# Designing a minibinder against a Bacillaceae helix-turn-helix protein

An arginine on one of the target's helices stands out at this site, meeting aromatic, polar and acidic side chains of the binder alike. The target is a helix-turn-helix domain-containing protein from Bacillaceae, possibly a single domain of it, and the binder has 64 residues in three helices. Every structure and binding effect described here is computed, not measured.

Target: MKNITERKENKATHEEVFHRVHLSFYTSGLAKELGATKTHILFAIASYMDEEGKCFPTHLQLSERTGISDKSIGKHVRELINFRINGKPILFAEKYPTKAGNFNYVYKILPLSQLSKFGEKGIVEKIDPPKTKSEEAEISELERALAKLG

Starting binder: MYEMFNKMDQALDELPDKMSPELKMAFFEYVRIALHYINYGYLSERDYRRLEELFRKIIRLLNQ

Backbone model:
Amino acid sequence: MKNITERKENKATHEEVFHRVHLSFYTSGLAKELGATKTHILFAIASYMDEEGKCFPTHLQLSERTGISDKSIGKHVRELINFRINGKPILFAEKYPTKAGNFNYVYKILPLSQLSKFGEKGIVEKIDPPKTKSEEAEISELERALAKLG
Amino acid sequence: MYEMFNKMDQALDELPDKMSPELKMAFFEYVRIALHYINYGYLSERDYRRLEELFRKIIRLLNQ
């Protein structure tokens, strides 16, 4: 017969950290709309989160946990940041400078990323606002200028 | 806003070693303000004007 003291000692010497994924992540269609790569990356981000959902893994750390290249991480992270369910985000991100003169994200995993409320499937839409003619020209201007660094 | 953010952020991630400190900080400030809009769906009029100023500064610095 095992007692509580024995289980406590075993947990104290080997602590496992995990996060929960609600069944609604799959049954709502969220996993389908994210696709395998963004799902893998989202879970890797969440694997660093504290109890409030805040974390700051680097792209390199995410690359190491997922096996996805650093450049592909960057692209898909931006897609996650822009991702919307009924017009609402699943992830907040802020950018901060590092000691080496680079920049990293601080993330907050939001409740919608796991759908805390069960029911009908949510409408998942990637909605970019309409671009004005001026904005299209500015994007093209930036692309031409960036090519000079390149 | 989303596409401009993507372009600015990608450049900051992939090309920082090719940027002067002034250029890096301009990209960073742009991305920081754009992320606020992306997170919350709202920017003050002052922040919109600052984004315009930063865009012009970035273009100027890139063309040097």
């Amino acid at each position: 017969m095992k007692n509580i003291t024995e289980r406590k000692e075993n947990k104290a010497t080997h602590e496992e950290v995990f996060h929960r994924v609600h069944l609604s992540f799959y049954t709502s269609g969220l996993a389908k709309e994210l696709g395998a790569t963004k799902t893998h990356i989202l879970f890797a981000i969440a694997s660093y989160m504290d109890e409030e959902g805040k974390c700051f893994p680097t792209h390199l750390q995410l690359s190491e946990r997922t096996g996805i290249s650093d450049k592909s991480i960057g692209k898909h992270v931006r897609e996650l940041i822009n991702f919307r369910i009924n017009g609402k985000p699943i992830l907040f991100a802020e950018k901060y400078p590092t000691k080496a003169g680079n920049f990293n994200y601080v993330y907050k995993i939001l409740p919608l990323s796991q759908l805390s409320k069960f029911g009908e499937k949510g409408i998942v839409e990637k909605i970019d606002p309409p671009k004005t003619k001026s904005e299209e020209a500015e994007i093209s201007e930036l692309e031409r200028a960036l090519a000079k660094l390149g | 806003m989303y596409e401009m953010f993507n372009k600015m952020d990608q450049a900051l991630d992939e090309l920082p070693d090719k940027m002067s400190p002034e250029l890096k900080m301009a990209f960073f400030e742009y991305v920081r303000i754009a992320l606020h809009y992306i997170n919350y769906g709202y920017l003050s009029e002052r922040d919109y004007r600052r984004l315009e100023e930063l865009f012009r500064k970035i273009i100027r610095l890139l063309n040097q």

The arginine is Arg78. Beside its helix lie strands carrying Lys95, Phe103 and Tyr105, while the target's C-terminal helix presents Leu142, Leu146 and Leu149. Below, replaced residues always belong to the binder, and the partners they contact to the target. Each design is built on the running best and compared with it.

## The target's strands and the binder's first helix

The first design is Leu35→Asn/Glu52→Arg. Leu35, on helix 2, packs against Ala93, Glu94, Lys95 and Tyr105, while Glu52, on helix 3, has no steady partner. The design ranks higher in the prediction and becomes the running best, carrying both replacements forward. Asn35 only grazes the strands, but Arg52 forms a salt bridge with Glu138. Turning an acid into a base near the target's glutamates plausibly helps, though neither replacement is tested alone.

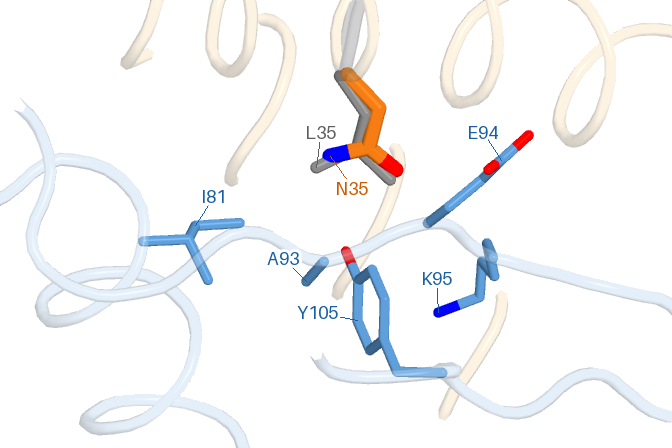
Leu35→Asn near the target's Ile81, Ala93, Glu94, Lys95 and Tyr105, with the old side chain gray, the new one orange and target residues blue. These views use one predicted model apiece and draw its polar contacts as dashes; a bond that most other predictions lack is treated as absent in the text.

In Tyr2→Phe/Phe27→Met/Phe28→Gly, Tyr2 starts out packed against Arg78 and Asn82 and hydrogen-bonded to the backbone of Arg78 and Glu79. Phe27 touches Leu146, and Phe28 covers Lys95, Tyr96, Pro97 and Phe103. Predicted binding is greatly reduced. Phe2 settles against Asn82 and Ile127, while Met27 and Gly28 scarcely reach the target. Thinning two aromatic contacts at once may be too costly.

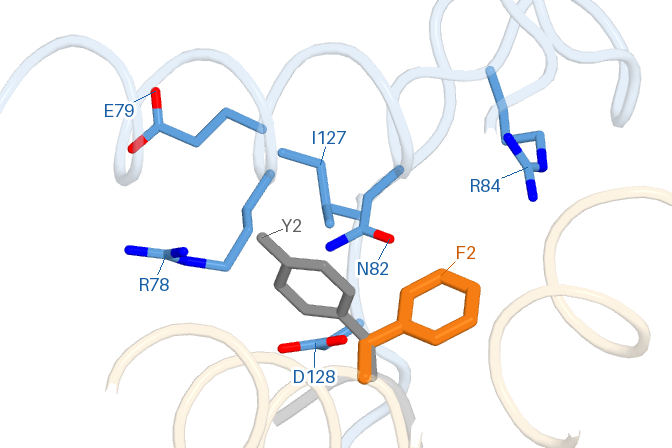
Tyr2→Phe among the target's Arg78, Glu79, Asn82 and Ile127.

Asn6→Pro/Phe28→Asn alters the same ring on the strands, along with an asparagine that hydrogen-bonds to Arg78. It comes out far behind in the prediction, with no reliable pose. Proline lacks the backbone hydrogen that a helix needs, so it may distort helix 1.

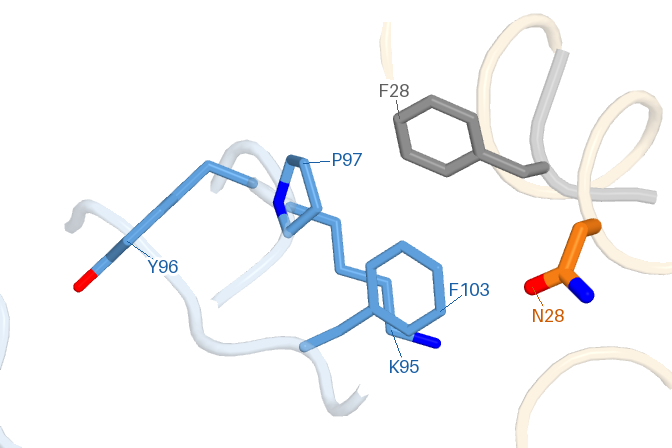
Phe28→Asn beside the target's Lys95, Tyr96, Pro97 and Phe103.

Next is Phe5→Tyr/Glu14→Pro/Ile59→Tyr. Phe5 rests on Arg78 and Ile81, Glu14 on Lys71, and Ile59 on Glu141 and Leu142. This design ranks much lower, and its placement is uncertain. The proline could disrupt helix 1, and either tyrosine could crowd its surroundings.

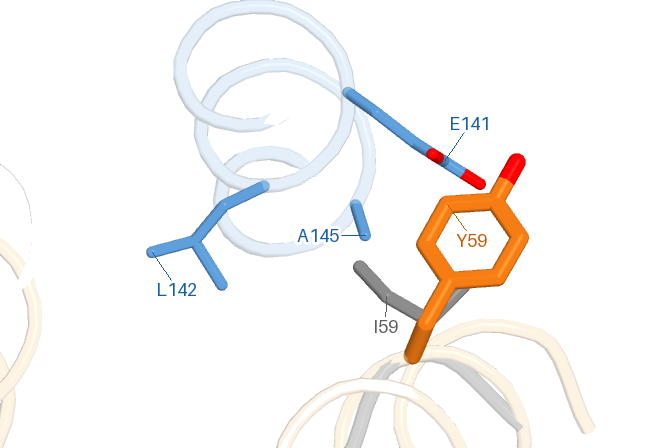
Ile59→Tyr laid onto the earlier pose, near the target's Glu141, Leu142 and Ala145.

Asp13→Arg/Phe28→Leu/Arg52→Leu changes an aspartate that pairs with Arg78 and Lys95, the ring on the strands, and the partner of Glu138. Predicted binding falls sharply, and no convincing complex emerges. Neither position 13 nor 52 can keep its salt bridges, and Arg13 would probably repel its positive neighbours on the target.

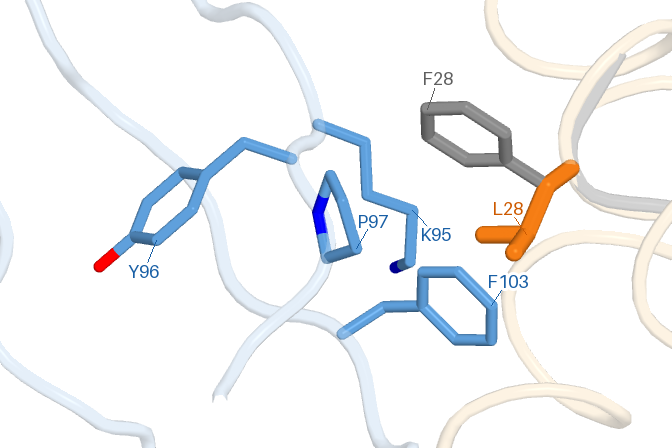
Phe28→Leu laid onto the earlier pose, beside the target's Lys95, Tyr96, Pro97 and Phe103.

Tyr2→Phe/Ala11→Gly combines the tyrosine by Arg78 with an alanine that touches Leu146. The pair lands far behind the running best in the prediction, without a dependable pose. Glycine removes a methyl group and adds flexibility in mid-helix, which makes it a reasonable suspect.

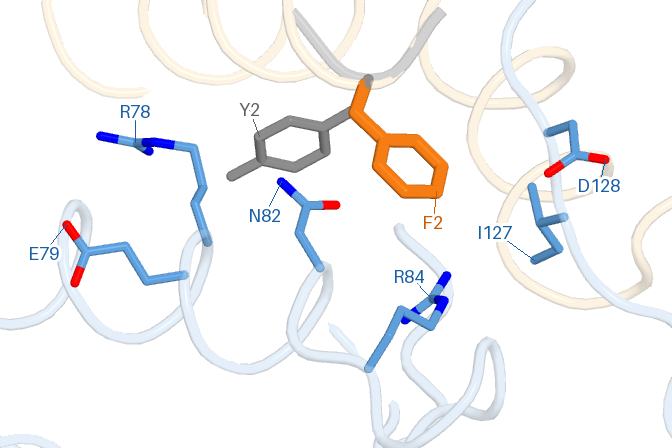
Tyr2→Phe with the target's Arg78, Glu79, Asn82 and Ile127.

In Met4→Trp/Asp9→His, the methionine lies against Glu138 and Ile139. The aspartate forms salt bridges with Arg78 and Lys95 and a hydrogen bond with Tyr105. The design ranks far lower and cannot be placed with confidence. Histidine lacks the negative charge that suits this spot, and tryptophan may be too bulky at position 4.

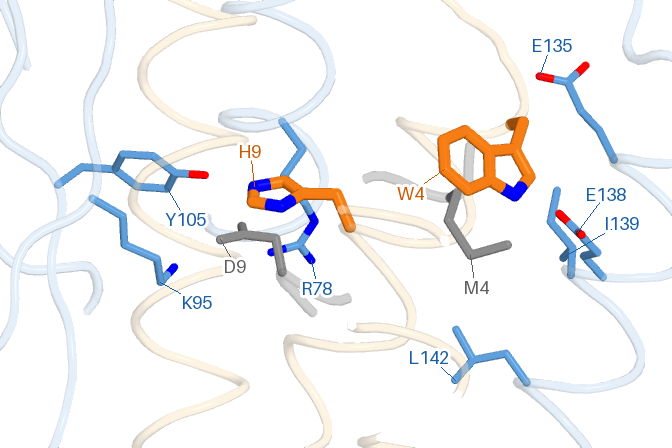
Met4→Trp/Asp9→His laid onto the earlier pose, with the target's Arg78, Lys95, Tyr105, Glu138 and Ile139.

Tyr2→Asn/Phe28→Tyr/Arg56→Val revisits the rings by Arg78 and the strands, and replaces an arginine paired with Glu141. Predicted binding is much reduced. Tyr28 keeps the old packing and adds a hydrogen bond to the Lys95 backbone, but Asn2 touches only Asn82 and Val56 has no steady partner. The losses at positions 2 and 56 seem to outweigh the new bond.

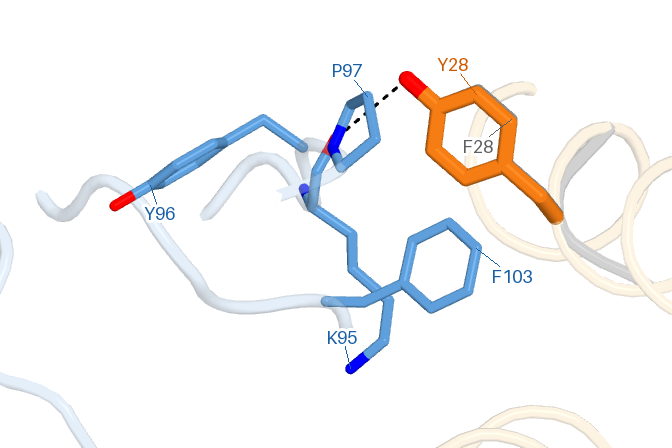
Phe28→Tyr against the target's Lys95, Tyr96, Pro97 and Phe103.

Tyr2→Gln/Asp13→Phe replaces two partners of Arg78, the second also paired with Lys95. It ranks far lower. Neither new residue makes steady contact, and the binder shifts: its Phe5 leaves Arg78 and Ile81, while its Tyr37 reaches Ile127. The original residues may together help hold helix 1 in register.

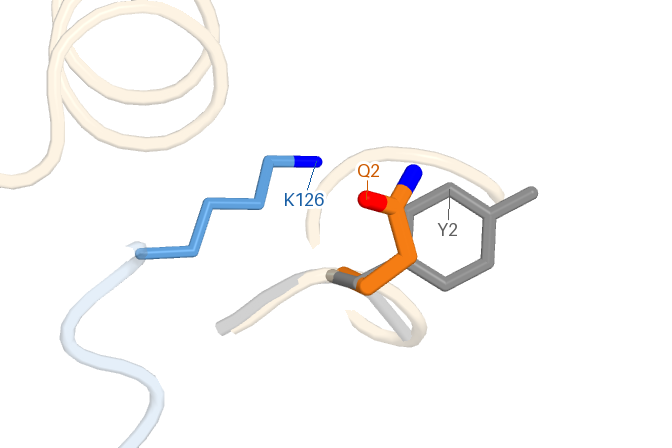
Tyr2→Gln near the target's Lys126, with the old binder laid onto the new pose.

## The Arg84 loop and the flanks of Arg78

In Ile38→Asp/Arg52→Tyr/Phe55→Arg, Ile38 hydrogen-bonds through its backbone to Arg84, while Arg52 and Phe55 both meet Glu138. The prediction puts this design far behind and yields no trustworthy pose. An arginine at 55 might seem to suit the glutamate, but it comes at the price of a hydrophobic ring, and the combination probably weakens packing.

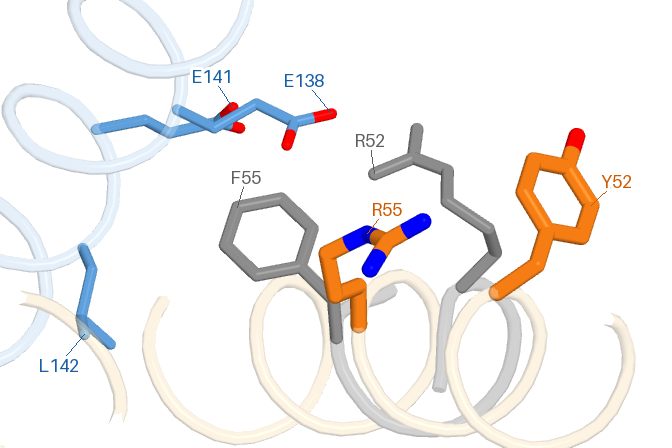
Arg52→Tyr/Phe55→Arg laid onto the earlier pose, facing the target's Glu138, Glu141 and Leu142.

Met1→Glu/Asn6→His/Arg32→Asp involves a backbone hydrogen bond from Met1 to Glu135, the contact of Asn6 with Arg78, and an arginine without a steady partner. Predicted binding drops steeply, leaving the pose unresolved. Glu1 may be repelled by Glu135, and histidine may fit poorly beside Arg78.

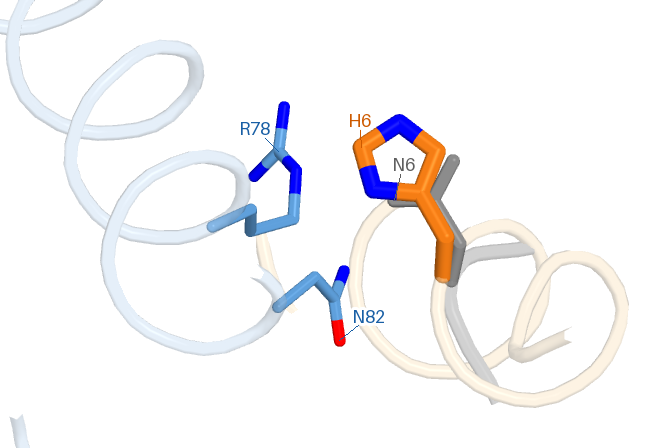
Asn6→His beside the target's Arg78 and Asn82.

Gln10→Tyr/Asp13→Asn/Arg32→Pro changes a glutamine lying on Arg78, the aspartate between Arg78 and Lys95, and the unpartnered arginine. It too ranks much lower, with no secure placement. Asparagine keeps the shape of aspartate but loses its charge, although a proline inside helix 2 could equally explain the result.

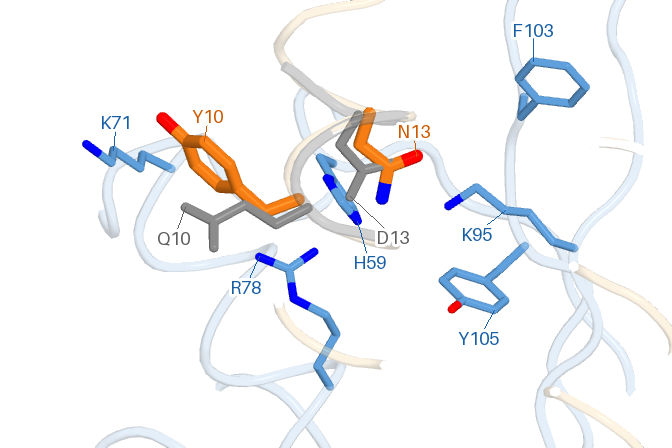
Gln10→Tyr/Asp13→Asn laid onto the earlier pose, near the target's His59, Lys71, Arg78 and Lys95.

With Leu12→Asn/Ile38→Asp, the positions concerned are a leucine packed on Lys95 and Phe103 and the isoleucine by Arg84. The design trails badly in the prediction and finds no clear pose. Both new side chains are shorter or more polar, and both favor helices less, so packing and fold may suffer together.

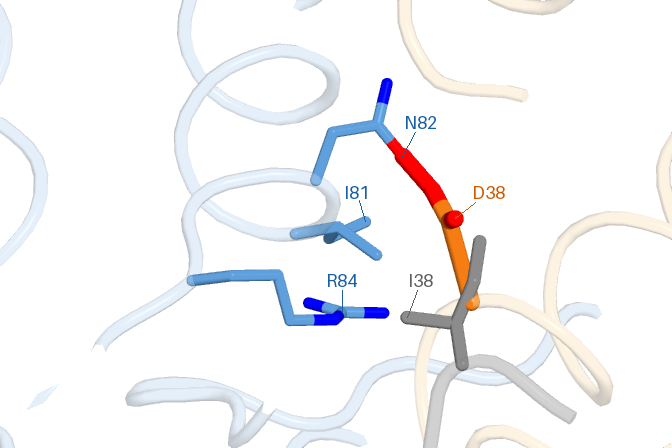
Ile38→Asp near the target's Ile81, Asn82 and Arg84.

## The C-terminal helix and the Phe103 surface

Leu12→Asp/Ile58→Leu pairs that leucine on Phe103 with an isoleucine that just brushes Leu142. Predicted binding is greatly reduced, and the complex is uncertain. The change at 58 is conservative, so suspicion falls on placing a charge against an aromatic ring, even with Lys95 nearby.

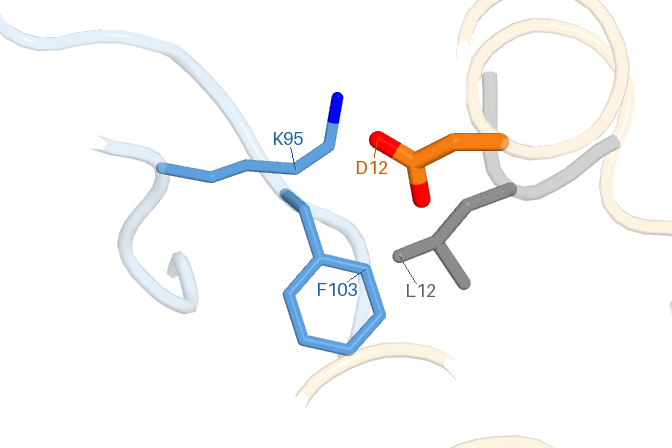
Leu12→Asp laid onto the earlier pose, next to the target's Lys95 and Phe103.

Arg56→Thr/Leu62→Gln acts on helix 3, where Arg56 pairs with Glu141 and Leu62 nestles against Ala145, Leu146 and Leu149. It ranks far lower and gives no reliable pose. Threonine cannot form the salt bridge, and glutamine is probably too polar for that hydrophobic patch.

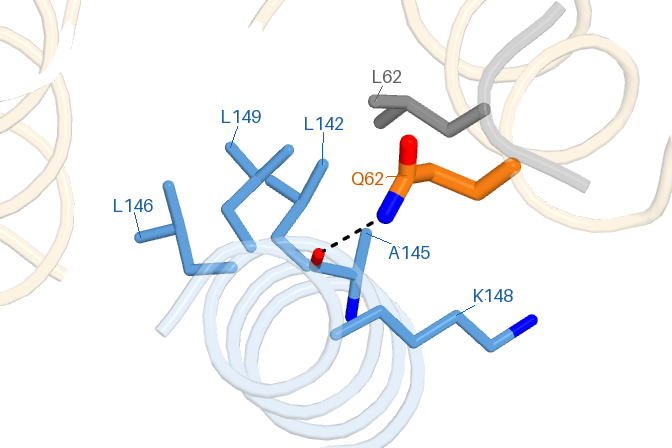
Leu62→Gln facing the target's Leu142, Ala145, Leu146, Lys148 and Leu149.

In Glu14→Ile/Phe28→Lys, the glutamate touches Lys71 and the ring spans the surface from Lys95 to Phe103. The prediction places it far behind, with its position unsettled. Removing an acid and adding a base, each near a target lysine, probably worsens the match of charges.

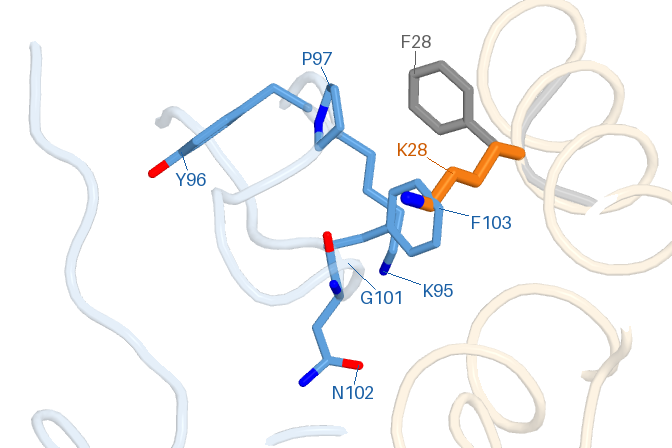
Phe28→Lys laid onto the earlier pose, near the target's Lys95, Tyr96, Pro97 and Phe103.

Tyr2→Phe/Phe28→Gly/Tyr48→Glu again alters the rings by Arg78 and the strands, now with a helix 3 tyrosine that has no steady target contact. Predicted binding is improved, and all three replacements pass into the new running best. Phe2 packs on Asn82 and Ile127, Gly28 hardly touches Phe103, and Glu48 has no lasting partner. Elsewhere, the binder's Arg32 comes to rest on Lys95 and its Asn35 on Ala93, while its Asn6 trades a hydrogen bond with Arg78 for one with Asn82.

The ring at 28 is thus dispensable in this setting. The second design shares Phe2 and Gly28 yet ranks far lower, so the difference lies in keeping Phe27, gaining Glu48, or both. The contacts do not explain any benefit from Glu48.

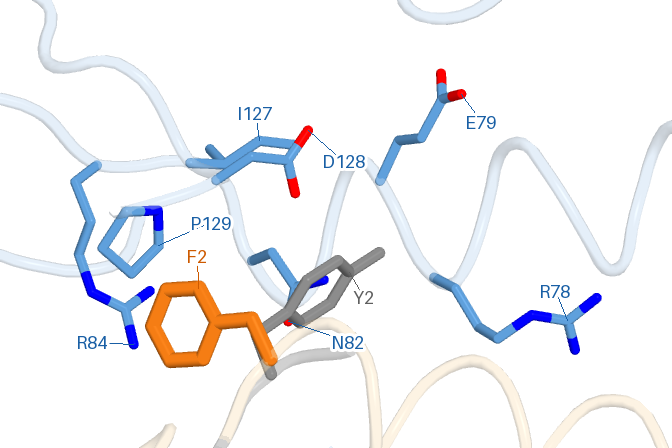
Tyr2→Phe amid the target's Arg78, Asn82, Ile127 and Pro129.

Phe2→Asp/Lys7→Arg/Asn35→Ile starts from that design. Phe2 lies on Asn82 and Ile127, Lys7 pairs with Glu143, and Asn35 touches Ala93 and Glu94 while hydrogen-bonding to the Lys95 backbone. The result ranks much lower. Arg7 keeps the salt bridge and adds packing on Leu142 and Leu146, but Asp2 loses Ile127, and Ile35 packs on Ala93 and Tyr105 without the hydrogen bond. Those losses are the likelier causes.

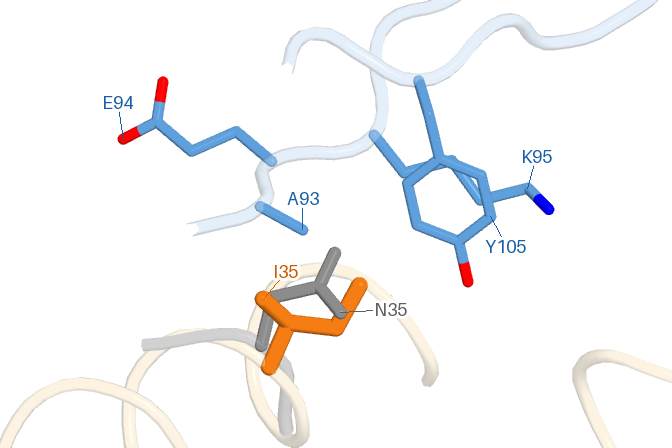
Asn35→Ile beside the target's Ala93, Glu94, Lys95 and Tyr105.

In Lys18→Tyr/Met25→His/Ile38→Asp, Lys18 leans on Leu149, Met25 skims Phe103, and Ile38 packs on Ile81 besides its backbone bond to Arg84. Predicted binding is sharply reduced, with no credible pose. Every design containing Asp38 fares this way, suggesting a poor fit beside Ile81, though it always has company.

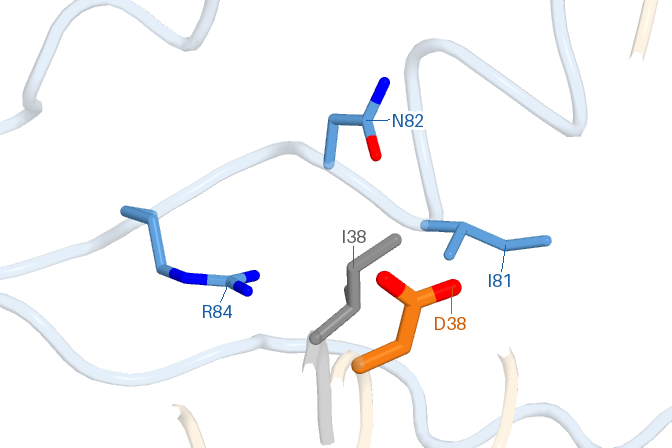
Ile38→Asp laid onto the earlier pose, near the target's Ile81, Asn82 and Arg84.

## The interface as a whole

The best design overall carries Tyr2→Phe/Phe28→Gly/Leu35→Asn/Tyr48→Glu/Glu52→Arg. It ranks far higher than the start, and its predicted interface is confident.

Final binder: MFEMFNKMDQALDELPDKMSPELKMAFGEYVRIANHYINYGYLSERDERRLRELFRKIIRLLNQ

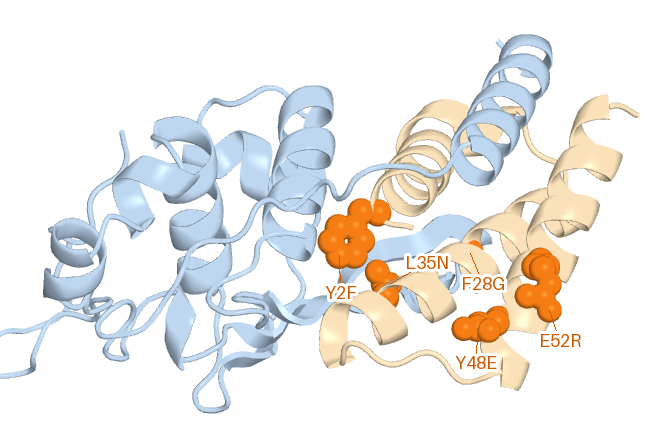
The final complex, with the target pale blue, the binder pale orange and side chains that differ from the start as orange spheres.

Because replacements always come in groups, preferences at single positions remain inferences. The predictions favor an unbroken first helix with acids at binder positions 9 and 13, facing the target's Arg78 and Lys95, and a base at 7 for Glu143. They favor an aromatic ring at position 2, where a hydroxyl is not required, and hydrophobic side chains at 5 and 38 against Ile81, at 12 against Phe103, and at 59 and 62 along the target's C-terminal helix. Keeping Phe27 is prudent, whereas position 28 can be glycine and a polar Asn35 suits the strand backbone. Arginines at 52 and 56 complement the target's glutamates in earlier models, although their salt bridges are not among the final design's steady contacts.

The predictions disfavor designs that put proline inside a helix or glycine at 11, remove the acids facing Arg78, shrink position 2 to a polar residue, or bring polar or charged side chains to the hydrophobic positions 12, 38 and 62.